The chemical problem at this site is how to hold a surface made largely of small and polar residues. The target, a DUF4333 domain-containing protein from Solirubrobacterales, presents a helix rich in alanine, serine and charged side chains, bordered by strands and glycine-containing loops. The starting design, an 81-residue minibinder, meets it with its second and third helices and the loop between them.

Target sequence: MTTRFAVSLLAVAALGLGGCSAEVSTGKTVNTDKAEESIGASLSEQLGGTVTVTCPDDVEAKKGDTFTCDAKGSDGRTGTVNVTQKDDDGNISWKLG

Starting design: QPLDLEYKSDEELIEKLEKAVEIIEKAKSPEEAKSLYRQFLKKAIEAMGGNHMSFNANSPLNDKLIALMKKGRAILEKKLS

The two are predicted to dock like this:
Amino acid sequence: MTTRFAVSLLAVAALGLGGCSAEVSTGKTVNTDKAEESIGASLSEQLGGTVTVTCPDDVEAKKGDTFTCDAKGSDGRTGTVNVTQKDDDGNISWKLG
Amino acid sequence: QPLDLEYKSDEELIEKLEKAVEIIEKAKSPEEAKSLYRQFLKKAIEAMGGNHMSFNANSPLNDKLIALMKKGRAILEKKLS
Repeated sequence: MTTRFAVSLLAVAALGLGGCSAEVSTGKTVNTDKAEESIGASLSEQLGGTVTVTCPDDVEAKKGDTFTCDAKGSDGRTGTVNVTQKDDDGNISWKLG
Repeated sequence: QPLDLEYKSDEELIEKLEKAVEIIEKAKSPEEAKSLYRQFLKKAIEAMGGNHMSFNANSPLNDKLIALMKKGRAILEKKLS
């Protein structure tokens, strides 16, 4: 009845002590499912046909971070989408590479 | 034939986009389907508040629009296959 309470406090202390340039997570992620559909929709509208975009899962929302997605057209063509995060709240800009 | 996508509320927009998906599904040719699909996408993208190269992926107001874009894409892919 004595040992269960000591373990959980170390996680909190690590976050508090990690202030030496360690990244502080906001707990937010980028909704990459929505990003996939919106980028795919924009490319589809521009190019005709359908473009399916696949982005990474579990992307932390962090201003200045980047990630890439894969684009595949209904005609078999492929491309890379370069995404830049504009804030910590899921605002992004993108460009087909 | 142009889609009727004029709306006065978010609820009306969603209803019109749902109807647009049905019209796309009933298109008589791949070219007609693509034209209708582009009109549908232009309105959906505009309603999400994005310009053509940036948007807020985390906006909670876009969940129904995202679902409709997924549905529209699946239907067009079926018609082009």

All structures and outcomes here are computational predictions, judged at the interface, and none is a measurement. Every mutation is made in the binder and compared with the incumbent, the best design up to that point.

## Leucine in place of Ile45

Ile45, in the binder's second helix, packs against Ala41 and Ser42 of the target helix. Grafting leucine onto the incumbent here loosens its predicted grip. The variant has no reliable placement on the target. Since the two side chains are equally large and similarly hydrophobic, shape probably matters, with isoleucine's branch near the backbone better suited to this shallow surface.

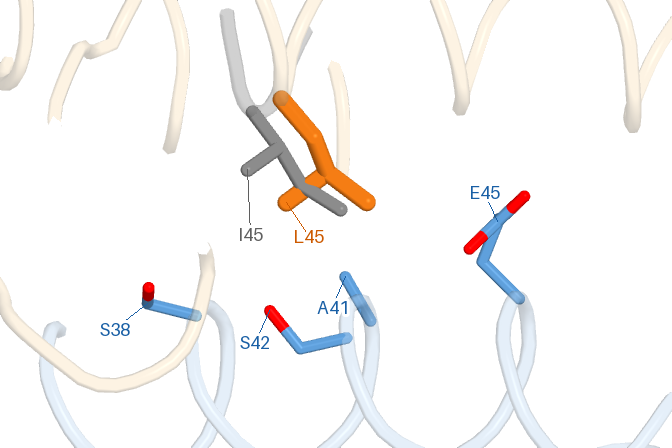
Leucine in place of Ile45 beside target Ser38, Ala41, Ser42 and Glu45, with the old side chain gray, the new one orange and target residues blue. The close-ups each come from a single predicted structure, whose polar contacts are dashed; the text follows the consensus of the predictions, so the two can differ.

## Valine in place of Lys70

Lys70, in the third helix, lies against the target's Glu37. The valine variant behaves as a severely compromised binder in the model, and its docking is uncertain. Valine likely lacks the reach to cover Glu37, and it removes a positive charge from an acidic neighborhood.

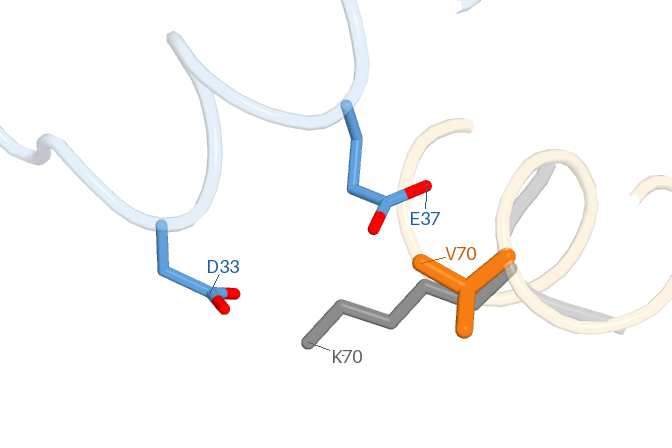
Valine in place of Lys70, overlaid on the earlier design's pose, with target Asp33 and Glu37.

## Aspartate in place of Ile45

This design puts a short, acidic side chain where isoleucine covers the target's Ala41 and Ser42. On predicted binding, the advantage goes to the incumbent by a wide margin. No dependable pose emerges. Aspartate gives up the nonpolar packing and may bury a charge near the target's Glu45, which would explain why it costs more than leucine.

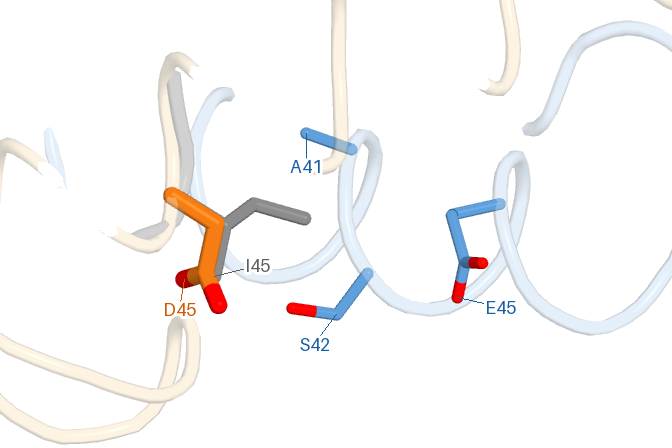
Aspartate in place of Ile45, overlaid on the earlier design's pose, with target Ala41, Ser42 and Glu45.

## Tyrosine in place of Pro60

Pro60 sits in the binder's loop ahead of the third helix and has no consistent contact with the target. With tyrosine, the computed affinity falls sharply, and the complex cannot be modelled with confidence. Direct contacts do not explain this; proline's rigid backbone may help shape the loop.

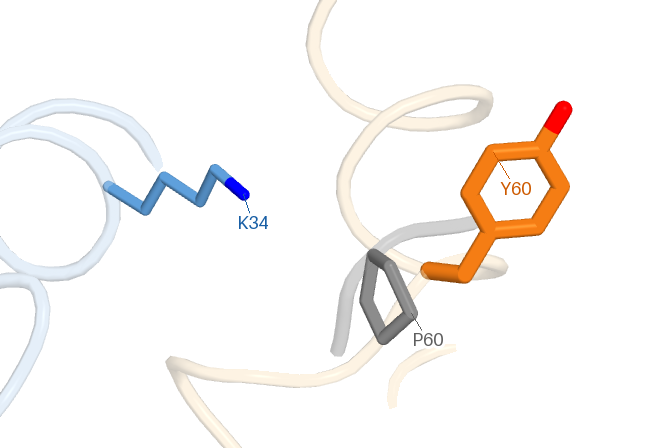
Tyrosine in place of Pro60, with target Lys34.

## Phenylalanine in place of Tyr37

Tyr37, in the second helix, rests on the target's Thr50. Without its hydroxyl, the design looks like a wash in the prediction. Phe37 makes no lasting contact, and binder Arg38 leaves the target's Gly48. However, Arg38 gains a salt bridge to target Glu45, and binder Asn51 hydrogen-bonds to the backbone of target Trp94. These shifts may offset one another. Tyrosine stays.

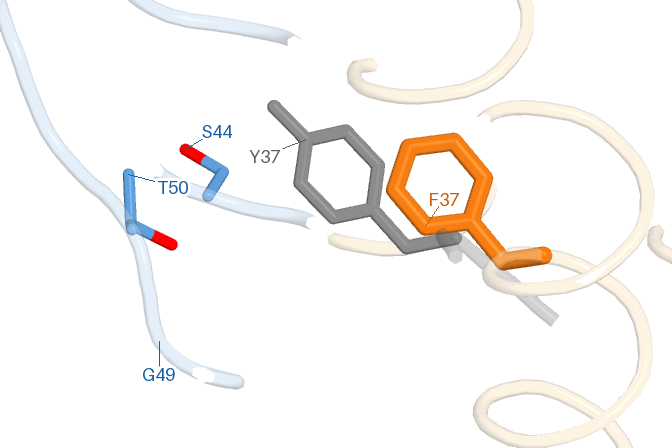
Phenylalanine in place of Tyr37, with target Ser44, Gly49 and Thr50.

## Alanine in place of Arg73

Arg73, in the third helix, forms a salt bridge with the target's Glu37 and packs on Thr50. Given alanine, the model expects greatly diminished binding. It finds no convincing pose. A methyl group can neither pair with the carboxylate nor reach the threonine, so lost charge and lost length may both contribute.

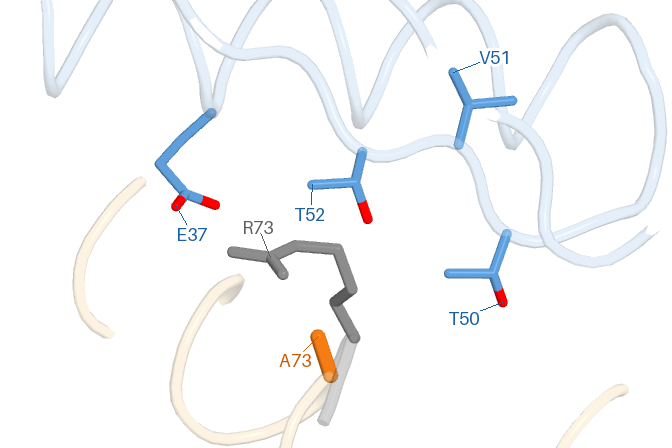
Alanine in place of Arg73, with target Glu37, Thr50, Val51 and Thr52.

## Glutamate in place of Met48

Met48, in the second helix, packs against the target's Ser38. Grafting glutamate onto the incumbent leaves its predicted grip about unchanged. Glu48 hydrogen-bonds to that same serine, apparently a fair exchange for the packing, as a hydroxyl partner allows. The incumbent keeps methionine.

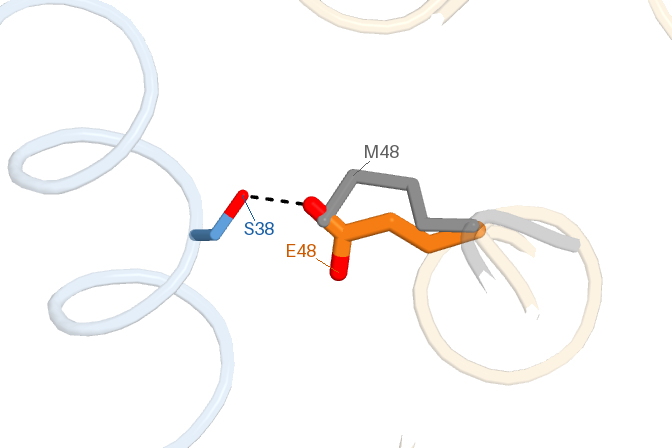
Glutamate in place of Met48, with target Ser38.

## Methionine in place of Leu76

Leu76, late in the third helix, touches Gly49 and Thr50 in a target loop. The methionine variant behaves as a much improved binder in the model and becomes the incumbent. Met76 keeps Thr50, while binder Leu80, a turn further along, takes over Gly49. The flexible, unbranched side chain may let the end of the helix settle against the loop, though this small rearrangement only partly accounts for so large a gain.

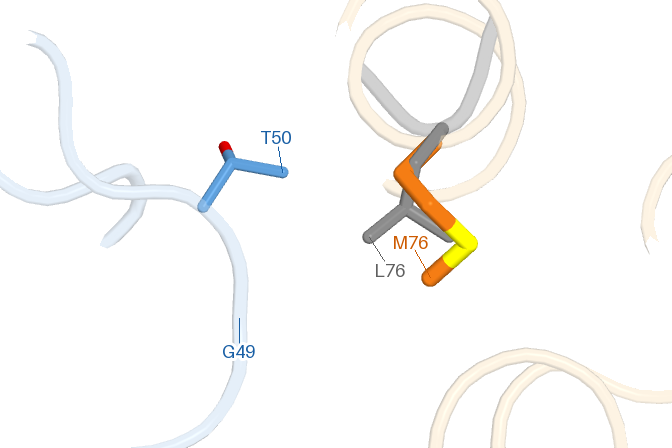
Methionine in place of Leu76, with target Gly49 and Thr50.

## Serine in place of Ala57

In the new incumbent, the loop residue Ala57 makes a backbone hydrogen bond to the target's Lys34. Serine against alanine is roughly a tie in predicted binding. Ser57 only grazes Lys34, suggesting that the hydrogen bond contributes little and the added hydroxyl finds no useful partner. Alanine stays.

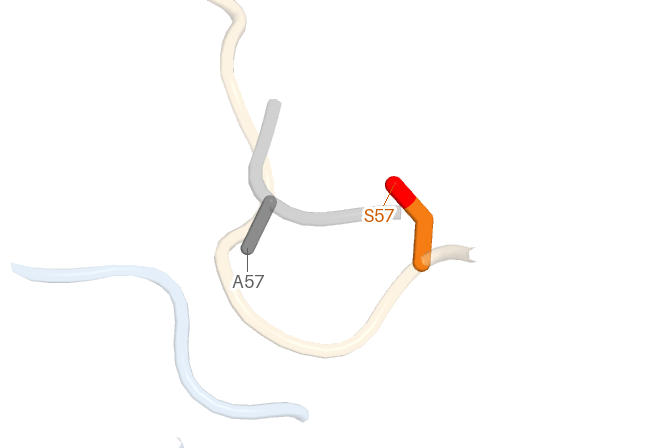
Serine in place of Ala57, with the old binder overlaid on the new pose and no target residue near enough to draw.

## Leucine in place of Arg38

Arg38, in the second helix, hydrogen-bonds to the backbone of the target's Glu45 and Gln46, at the end of its helix. With leucine, the modelled affinity falls. Leu38 packs on target Gly48. Binder Lys34 gains a hydrogen bond to that glycine's backbone and Phe55 meets the target's Lys34, but binder Glu77 and Leu80 lose Thr52 and Gly49, respectively. The likely problem is that leucine cannot donate side-chain hydrogen bonds to the carbonyls exposed at a helix end.

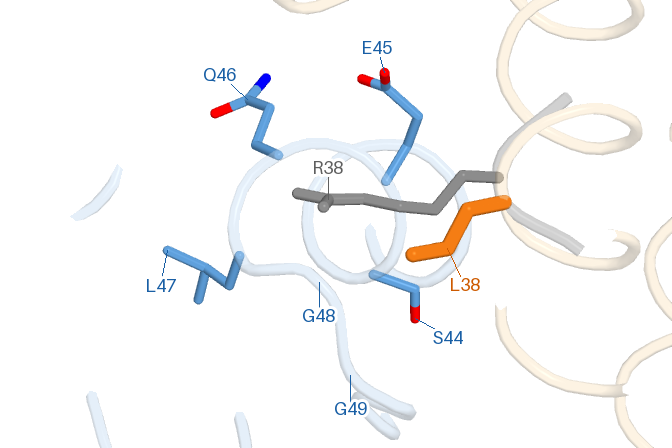
Leucine in place of Arg38, with the target stretch from Ser44 to Gly49.

## Proline in place of Arg73

The arginine being replaced still pairs with the target's Glu37 and lies against Thr50. Checked computationally, proline looks like a major downgrade, with no trustworthy docking. It may distort the third helix, but helix-friendly alanine is also very costly here, so loss of the arginine is the simplest shared explanation.

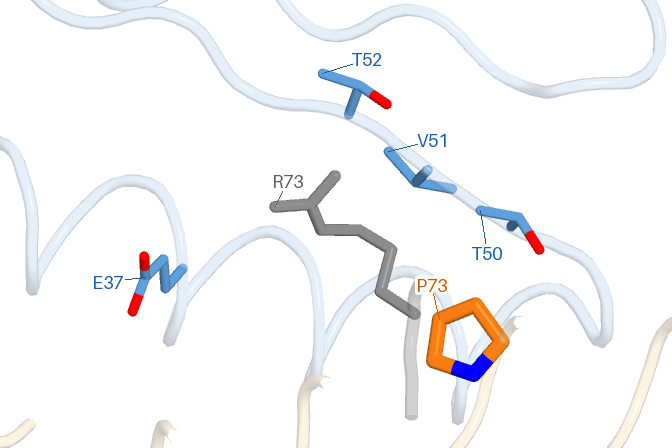
Proline in place of Arg73, with target Glu37, Thr50, Val51 and Thr52.

## Valine in place of Arg38

This mutation puts a short, branched side chain where arginine bonds to the backbone of target Glu45 and Gln46. Given valine, the model expects diminished binding. Val38 only brushes Glu45. Both nonpolar replacements give up those hydrogen bonds and both do worse, which points to a need for a long donor.

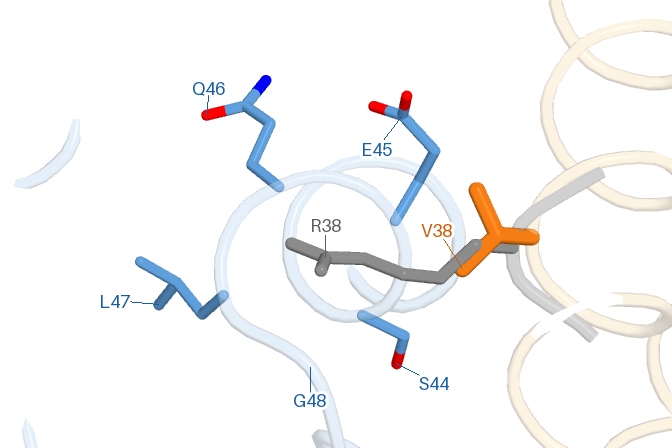
Valine in place of Arg38, with the target stretch from Ser44 to Gly48.

## Serine in place of Asn56

Asn56, in the binder's loop, has no stable contact with the target in the incumbent. Grafting serine here leaves the predicted grip essentially as it is. Ser56 also stays clear, although binder Met53 gains a backbone hydrogen bond with target Ile92 and Ser54 bonds to target Asn91. The loop seems able to exchange arrangements with little net effect. Serine is not carried forward.

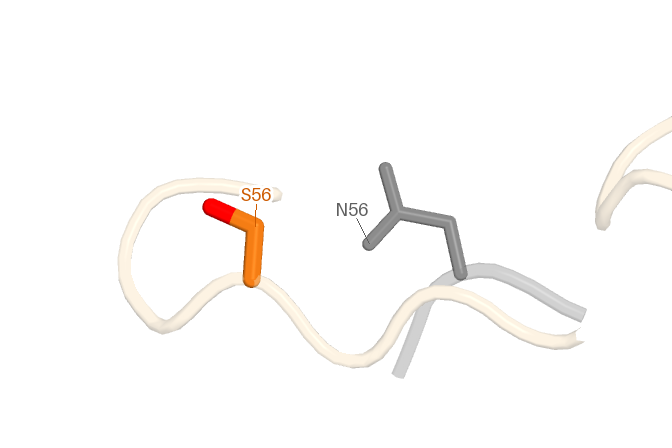
Serine in place of Asn56, with the old binder overlaid on the new pose and no target residue near enough to draw.

## Tryptophan in place of Phe55

Phe55, well packed in the starting design, only skims the target's Asn91 in the incumbent. The tryptophan variant behaves as a roughly equivalent binder in the model. Trp55 packs against target Lys34, Ala35 and Ile92, so there appears to be room for a larger ring. The contacts do not explain why this brings no gain. Phenylalanine stays.

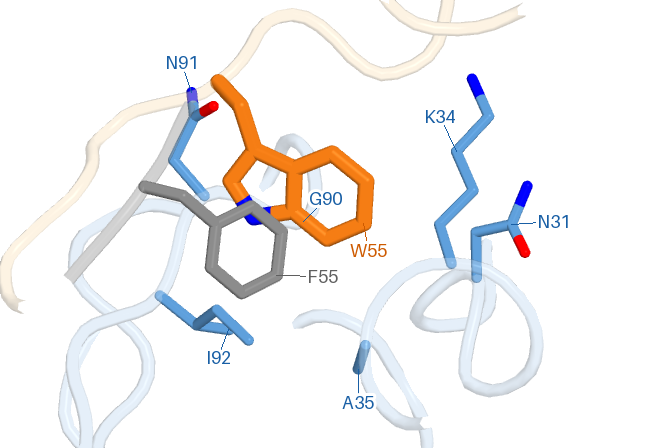
Tryptophan in place of Phe55, with the old binder overlaid on the new pose, near target Lys34, Ala35, Asn91 and Ile92.

## Serine in place of Leu41

Leu41, in the second helix, covers the target's Ala41, Ser44 and Glu45. Serine against leucine gives the incumbent a large advantage in predicted binding. The variant has no well-defined pose. Small target residues probably need a substantial nonpolar partner to fill the space between the helices, and serine is too short and polar.

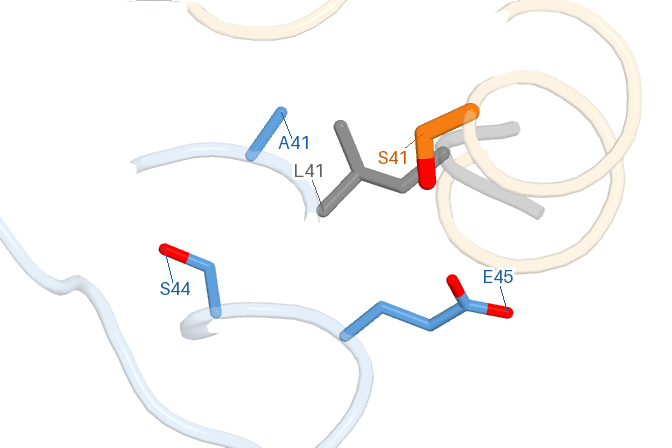
Serine in place of Leu41, with target Ala41, Ser44 and Glu45.

## Arginine in place of Asn56

This design puts a long, basic side chain where the loop's asparagine makes no persistent target contact. With arginine, the predicted affinity rises, and the variant becomes the incumbent. Arg56 itself just grazes target Asn91. Binder His52, Phe55 and Ala57 gain packing on target Gln46, Lys34 and Gly90, respectively, while binder Met69 loses target Ala41. The benefit therefore seems indirect, through a repositioning of the loop that serine does not produce.

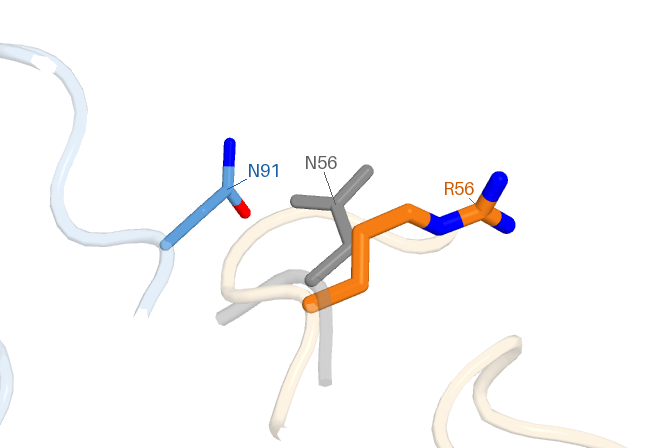
Arginine in place of Asn56, with target Asn91.

## Serine in place of Asn51

Asn51, in the same binder loop, lightly touches the target's Ser42. Checked computationally, serine looks like a downgrade. Ser51 has no regular target contact, but losing so faint a touch is a thin explanation; asparagine may also support the loop's conformation. The incumbent stands.

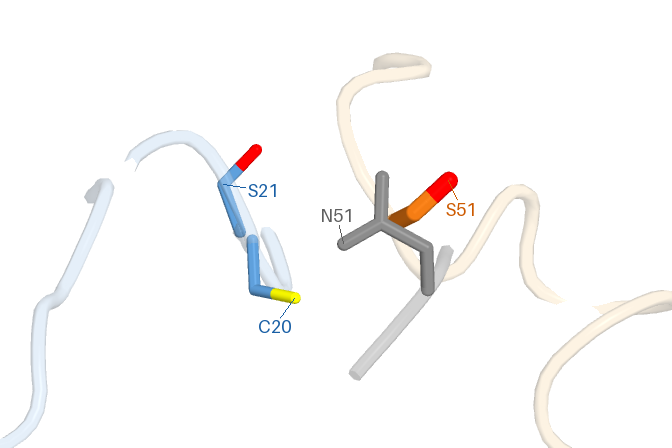
Serine in place of Asn51, with target Cys20 and Ser21.

## What this target wants

The best design carries methionine in place of Leu76 and arginine in place of Asn56. It is predicted to bind far better than the start, with a confidently modelled interface.

Final design: QPLDLEYKSDEELIEKLEKAVEIIEKAKSPEEAKSLYRQFLKKAIEAMGGNHMSFRANSPLNDKLIALMKKGRAIMEKKLS

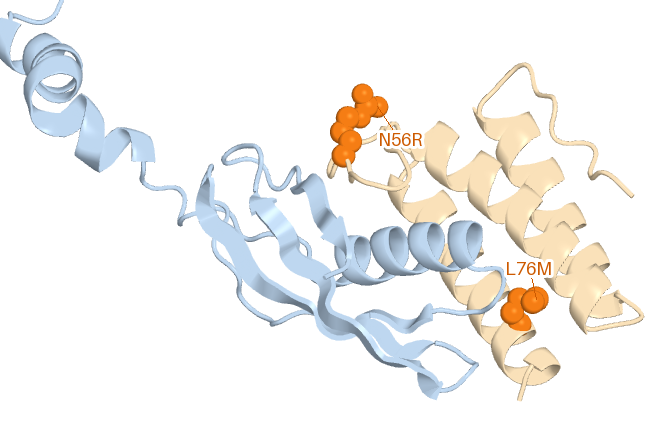
The final complex, with the target pale blue, the binder pale orange and the side chains that differ from the start as orange spheres.

The predictions favor nonpolar packing on the small residues of the target helix: binder Leu41 over Ala41, Ser44 and Glu45, and binder Ile45 over Ala41 and Ser42. Around these they favor long, basic side chains. Binder Lys70 and Arg73 serve the acidic patch, forming salt bridges with target Asp33 and Glu37, respectively, in the final model, while Arg38 bonds to the backbone at the target helix's end. Methionine at binder position 76 suits target Thr50, with Leu80 alongside on Gly49.

The binder's loop adds backbone hydrogen bonds from Met53 and Phe55 to target Trp94 and Ile92. Here the predictions favor Asn51, Arg56 and Pro60, possibly for their influence on loop shape. They tolerate phenylalanine at binder position 37, glutamate at 48, tryptophan at 55 and serine at 56 or 57, each tried singly and without clear benefit. They argue against small polar or acidic residues in the nonpolar patch, against even leucine at 45, and against trading the basic side chains at 38, 70 and 73 for shorter nonpolar ones.